# Binding a strand and helix of an AsnC family regulator

The binder covers an exposed β-strand and the neighbouring helix of its target, a bacterial transcriptional regulator of the AsnC family. It is a minibinder of 90 residues, whose first strand pairs with the target's strand while its helices rest alongside.

Target sequence: MEKAYRNLDAFDRAILRIIQRDNKMPQRQIAEAVHLSAAAVQRRIAAMEKSGIIIRNQAVIDARSVQMTITAIVEVHLINERMDTVNNAKRLFHNAPEVQQCYYVTGGISFVLIMLLPDITAYEATTRRLFSDNDDIASFRTLIVLDRIKTGSEIIIP

Starting binder: GAQSIDITAVDKAGEPIDIHLENKDGKITVTTTSKKLAALANEAGQKFFALAAEKLSPDASDAERADYERRFREGLGLLDELVDSVEAAR

Predicted starting complex, target first:
Amino acid sequence: MEKAYRNLDAFDRAILRIIQRDNKMPQRQIAEAVHLSAAAVQRRIAAMEKSGIIIRNQAVIDARSVQMTITAIVEVHLINERMDTVNNAKRLFHNAPEVQQCYYVTGGISFVLIMLLPDITAYEATTRRLFSDNDDIASFRTLIVLDRIKTGSEIIIP
Amino acid sequence: GAQSIDITAVDKAGEPIDIHLENKDGKITVTTTSKKLAALANEAGQKFFALAAEKLSPDASDAERADYERRFREGLGLLDELVDSVEAAR
């Protein structure tokens, strides 16, 4: 927390609150809202992008509209927690396009994955490739998601 | 190892729907609180996991390959139907 605050002022935070909800708001409109010139807003956004505070800009897409109808939460157990086993799994899951989110966790589970898939056929193929055919995986448990209530990436900007 | 699928919900009457499908070292277990969905859950679990573990011989005929693929699609279809039926019941 303290390191992030050293690099951001109140204007930067106000800009971030706006753009994480509407990244298409014109810079003149942002400038009016945060009481800066449009040029100052542009420079602050560019600086935050260059420094990595703003990681990327993405559209949020409705998964069902693009025929991704299955959301699965998968708890994955590795055969062991050796560094090479863990790092191999991290790389595999990071590079799998079906895995939207991947977390290395505590509590008797190795990883929790959020997977988006078009149908059960894709689910079977993906879990076979990532887990069943992977000697580093001891077991996995899938929770089928019935409703995607809130799935955004917004954070509170202190 | 082991693979499991959990499908849980609350139906329109407020009663829990809990369906657990498990394959542990070839032993398939299906448990559910839903009397309505018990037969579907059982059939889906048995067919999905049995087919996922089954390997088709490299020497299989075209007819054997077609039959395997048909049964495989049936198992996947049953699992999809189970998920849809739980969604419709809530």
């Amino acid at each position: 927390m303290e390191k992030a605050y050293r690099n951001l002022d109140a204007f930067d935070r106000a800009i971030l609150r706006i753009i994480q909800r509407d990244n298409k708001m014109p810079q003149r409109q942002i400038a009016e809202a945060v009481h800066l010139s449009a040029a100052a807003v542009q420079r602050r956004i560019a600086a935050m992008e260059k420094s990595g505070i703003i990681i990327r800009n993405q559209a949020v897409i409705d998964a069902r509209s693009v025929q991704m109808t299955i959301t699965a939460i998968v708890e994955v157990h590795l055969i062991n927690e050796r560094m090479d086993t863990v790092n191999n799994a991290k790389r595999l899951f990071h590079n799998a396009p079906e895995v939207q989110q991947c977390y290395y966790v505590t509590g008797g589970i190795s990883f929790v994955l959020i997977m988006l898939l078009p149908d059960i056929t894709a689910y079977e193929a993906t879990t076979r490739r990532l887990f069943s055919d992977n000697d580093d995986i001891a077991s996995f448990r899938t929770l089928i998601v019935l409703d995607r209530i809130k799935t955004g990436s917004e954070i509170i900007i202190p | 190892g082991a693979q499991s699928i959990d499908i849980t919900a609350v139906d329109k009457a407020g009663e829990p729907i809990d369906i657990h499908l498990e394959n542990k070292d070839g032993k398939i277990t299906v448990t559910t609180t839903s009397k309505k969905l018990a037969a579907l859950a059982n059939e889906a679990g048995q067919k999905f996991f049995a087919l996922a573990a089954e390997k088709l011989s490299p020497d299989a005929s075209d007819a054997e390959r077609a039959d395997y693929e048909r049964r495989f699609r049936e198992g996947l279809g049953l699992l999809d139907e189970l998920v849809d039926s739980v969604e419709a019941a809530r």

None of these binders has been made or tested, so all structures and effects on binding are predictions. Each round mutates the baseline, the best design so far.

## The binder's strand and helices

Round 1 combines I7Q in the first strand with F72E in the second helix, and comes out behind in the prediction. In the baseline, binder Ile7 rests against target Ile144, and Phe72 against target Glu124. The variant has no reliable modelled placement. Lost hydrophobic contact or repulsion between glutamates could be responsible, and neither mutation is kept.

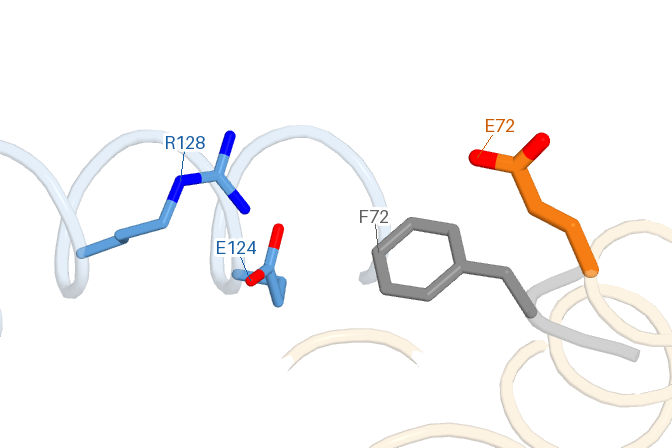
F72E is overlaid on the earlier pose near target Glu124 and Arg128, with the old side chain gray, the new one orange and target residues blue. Here and below, any dashes link polar atoms that lie close in one sampled model; the text counts only contacts that most of the models share.

Round 2, F48R with V86M, is predicted to bind worse. Binder Phe48, in the first helix, lies against target Glu124, while Val86, in the second, meets target Leu146. The new contacts are uncertain, but a charged arginine or a longer methionine may fit these spots poorly. The baseline stands.

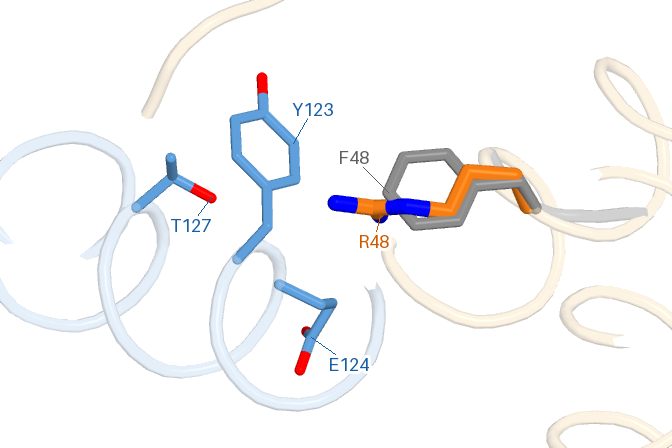
F48R is superimposed on the earlier pose beside target Tyr123, Glu124 and Thr127.

In round 3, the strand mutations S4D and A9L are predicted to diminish binding and are dropped. Binder Ser4 makes backbone hydrogen bonds with target Phe140 and Thr142, whereas Ala9 only grazes target Leu146. Aspartate is a poor strand former and might disturb the pairing, though the variant cannot be placed well enough to tell.

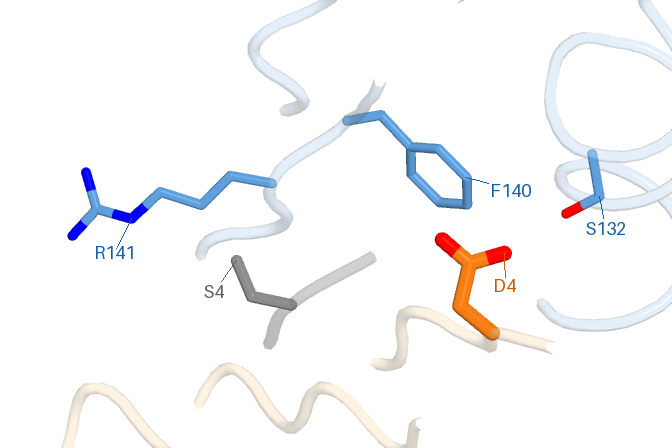
S4D is laid onto the earlier pose near target Ser132, Phe140 and Arg141.

Round 4 tries F72Y alone, and it comes out ahead in the prediction. Binder Tyr72 keeps the ring's contact with target Glu124 and adds hydrogen bonds to that residue and to target Arg128. A hydroxyl probably suits this charged helix face better than a bare ring does. F72Y enters the baseline.

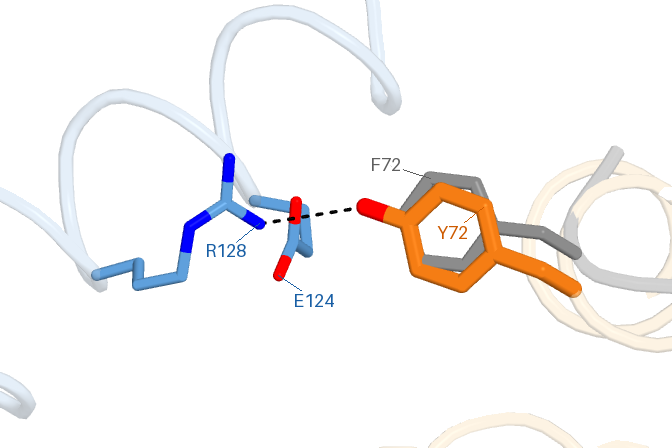
F72Y is shown with target Glu124 and Arg128.

## The middle of the paired strands

Round 5 pairs D6I with I7L and leaves predicted binding about the same. Binder Asp6 forms a salt bridge with target Arg141 and backbone hydrogen bonds with target Thr142 and Ile144. Ile6 loses the bridge and the Ile144 bond, but lies against target Arg141 and Leu143. Binder Leu7 preserves the contact with target Ile144, while binder Val83 loses it. New packing may offset the lost polar bonds. Neither mutation is adopted.

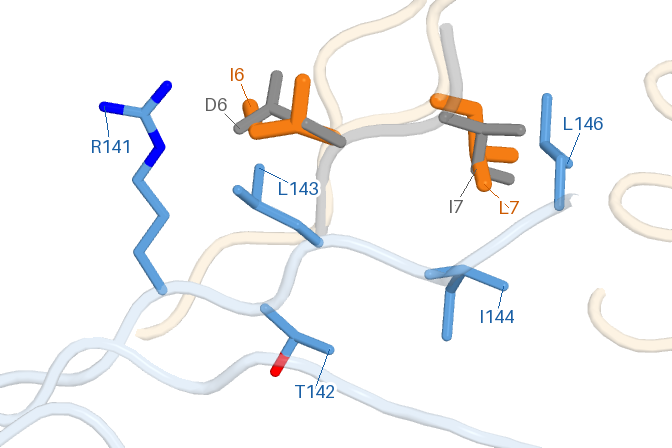
D6I and I7L appear with target Arg141, Thr142, Leu143, Ile144 and Leu146.

With I5N and D6M, round 6 falls far behind in the prediction. The pair removes both the hydrophobic side chain of binder Ile5, which touches target Ile144, and the charge that pairs with target Arg141. No dependable structure emerges. Since round 5 tolerates losing that salt bridge, suspicion falls on Asn5, although the mutations are not separated. Both are discarded.

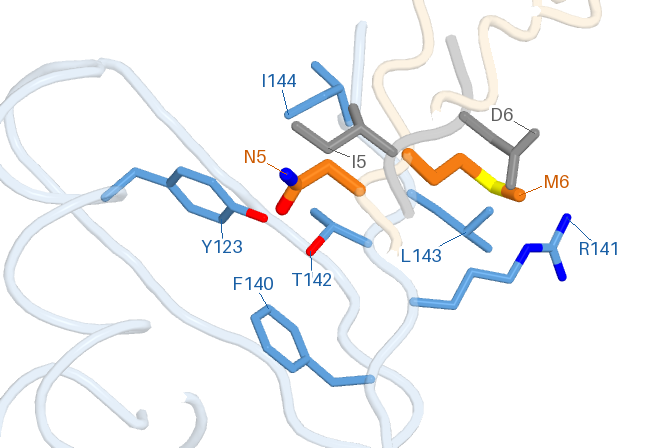
I5N and D6M are overlaid on the earlier pose by target Tyr123 and the stretch from Phe140 to Ile144.

## Around the target helix

Round 7 introduces D80Q, which is predicted to boost binding and is carried forward. From the binder's second helix, Gln80 still contacts target Ile120 and now hydrogen-bonds to its backbone. The longer, neutral amide plausibly reaches a partner that aspartate cannot. Elsewhere, binder Ile5 gains contact with target Tyr123, while binder Leu76 and Val83 lose target Ile120 and Ile144, respectively.

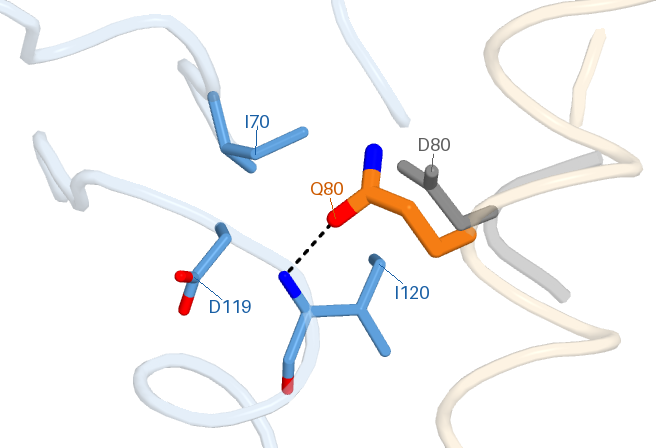
D80Q is shown among target Ile70, Asp119 and Ile120.

Round 8, F48H plus L76Y, is predicted to bind far worse and is set aside. In the baseline, binder Phe48 and Leu76 both lean on target Glu124, and Leu76 also touches target Thr121. Histidine is more polar than phenylalanine, and tyrosine bulkier than leucine. Either could upset this packing, but the variant's position is too uncertain to say.

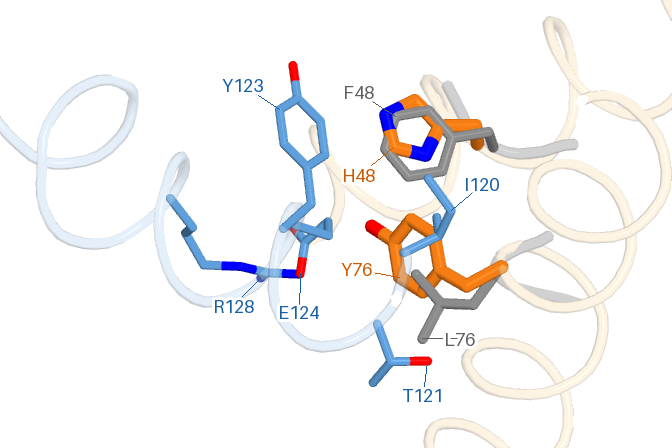
F48H and L76Y appear with target Ile120, Thr121, Tyr123, Glu124 and Arg128.

A2L, in round 9, comes out far behind in the prediction. Near the start of the strand, binder Ala2 shares backbone hydrogen bonding with target Phe140. Leucine offers the same backbone groups, so its bulk is the likely problem, though there is no trustworthy model of the new contacts. Alanine stays.

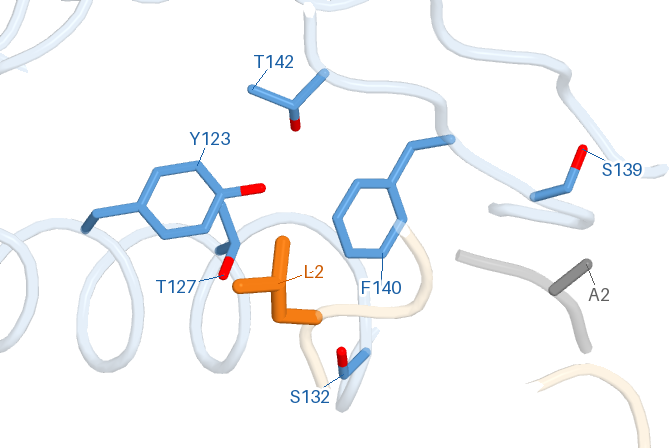
A2L is superimposed on the earlier pose near target Tyr123, Thr127, Phe140 and Thr142.

Round 10 brings L51F and L76T, and the pair is predicted to bind better. Binder Leu51, in the first helix, has no consistent target contact, whereas Phe51 brushes target Glu124 and Arg128. Binder Thr76 keeps leucine's contacts with target Thr121 and Glu124, and Val83 regains target Ile144. These modest shifts do not reveal which mutation helps. Both join the baseline.

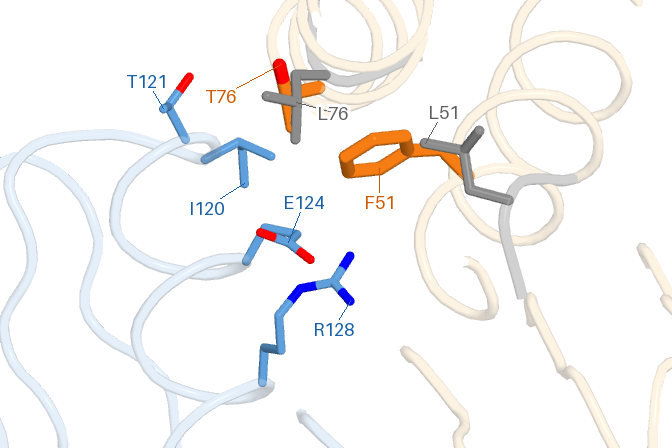
L51F and L76T are shown with target Ile120, Thr121, Glu124 and Arg128.

In round 11, F48K is predicted to diminish binding sharply. Binder Phe48 now nestles against target Tyr123 and Glu124, but Lys48 makes no lasting contact, and the binder sits differently. A nearby glutamate does not guarantee a salt bridge. The hydrophobic ring seems to matter more, consistent with the arginine and histidine variants, and it is retained.

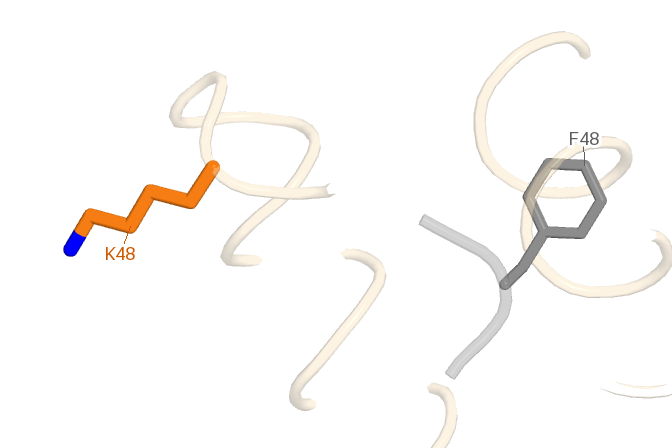
F48K is shown with the old binder laid onto the new pose and no target residue close enough to draw.

## Along the binder strand and the interface rim

Round 12 makes T8N and comes out about level in the prediction. Both threonine and asparagine only skim target Leu146 from this strand position, which may explain the indifference. Binder Phe51 gains packing against target Glu124, while binder Glu87 loses a salt bridge with target Arg64. The baseline keeps Thr8.

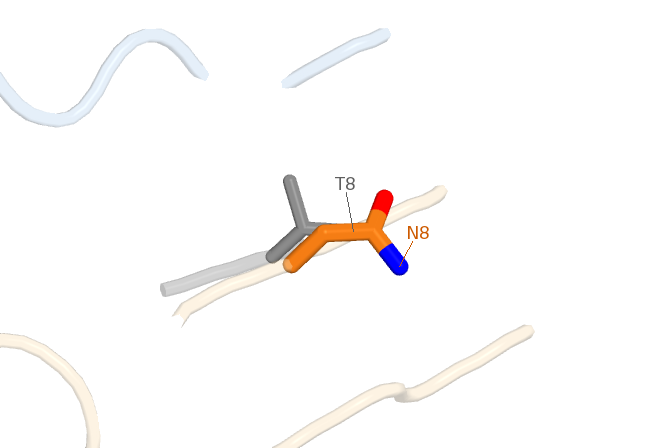
T8N is shown with no target residue near enough to draw.

Round 13 combines G1I with Y72K and is predicted to boost binding, so both are kept. At the binder's N-terminus, Gly1 scarcely reaches target Ala138. Ile1 settles against target Phe131, Ser132 and the stretch from Ile137 to Phe140. Binder Lys72 only grazes target Thr121, giving up tyrosine's packing and hydrogen bonds with target Thr121 and Glu124. Meanwhile, binder Phe51 engages target Glu124 and Arg128 more closely, and Thr76 reaches target Ile120. The new hydrophobic contact at position 1 plausibly outweighs the losses at 72, but neither mutation is tried alone.

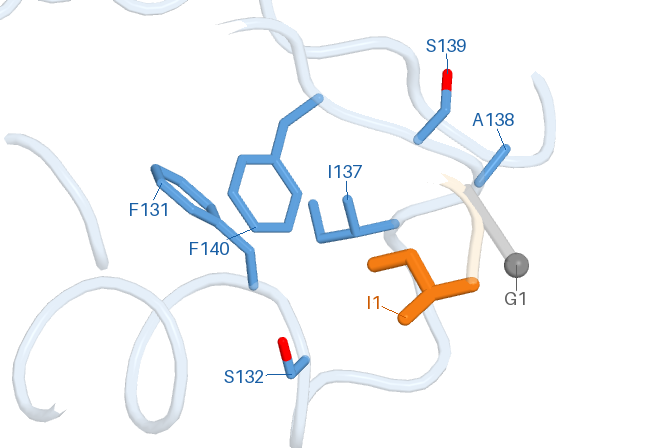
G1I appears with target Phe131, Ser132 and Ile137 through Phe140.

With I5H, the round 14 variant is predicted to bind far worse. Binder Ile5 sits against target Tyr123 and Ile144. His5 hydrogen-bonds to that tyrosine and touches target Thr142, but loses Ile144; binder Val86 also gains contact with target Leu146. The added hydrogen bond apparently cannot pay for putting a polar ring in a hydrophobic site, which agrees with round 6. Ile5 remains.

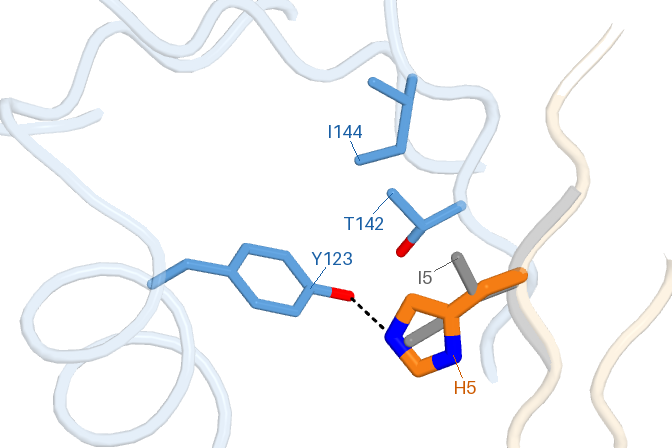
I5H is shown with target Tyr123, Thr142 and Ile144.

Round 15 tries K55Q, with essentially no change in predicted binding. Binder Lys55, in a loop, lightly touches target Arg128, while Gln55 hydrogen-bonds to target Asp133. Such a peripheral bond may merely replace one to water. The mutation is not kept.

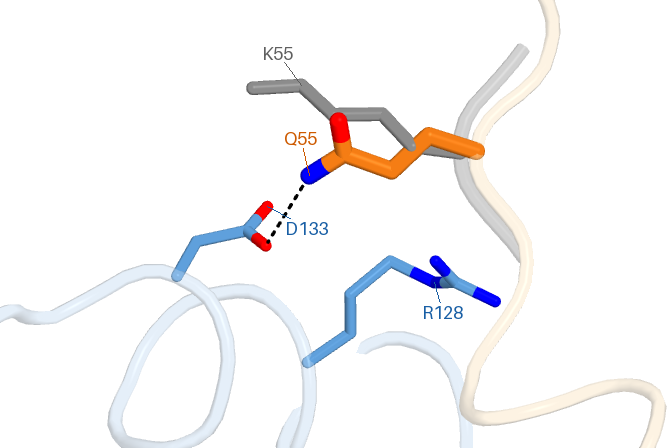
K55Q appears with target Arg128 and Asp133.

## The whole interface

The best design is the baseline from round 13, carrying G1I, L51F, F72K (by way of tyrosine), L76T and D80Q. It comes out far ahead of the start in the prediction, and its interface is modelled with confidence.

Final binder: IAQSIDITAVDKAGEPIDIHLENKDGKITVTTTSKKLAALANEAGQKFFAFAAEKLSPDASDAERADYERRKREGTGLLQELVDSVEAAR

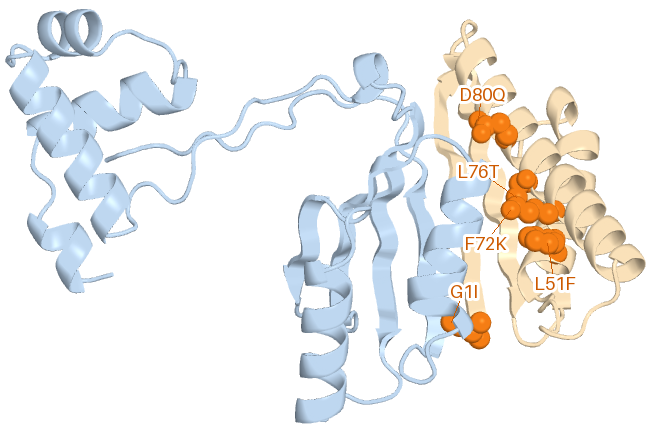
The final complex has the target in pale blue and the binder in pale orange, with side chains that differ from the start as orange spheres.

The predictions favor a binder strand that pairs through positions 2, 4 and 6 with target Phe140, Thr142 and Ile144. They prefer a small alanine at 2 and a hydrophobic isoleucine at 5, and probably an isoleucine at 1 to cover the patch around target Phe131. Against the target helix, they favor phenylalanine at binder position 48 and a glutamine at 80 that reaches the backbone of target Ile120. Binder Phe51, Lys72 and Thr76 are supported only in combination with other mutations.

The changes to avoid are bulk at binder position 2, polar residues at 5, charged or polar replacements at 48 and, less certainly, an acid at 72 facing target Glu124. An added hydrogen bond is most likely to improve predicted binding when the side chain also keeps its existing packing.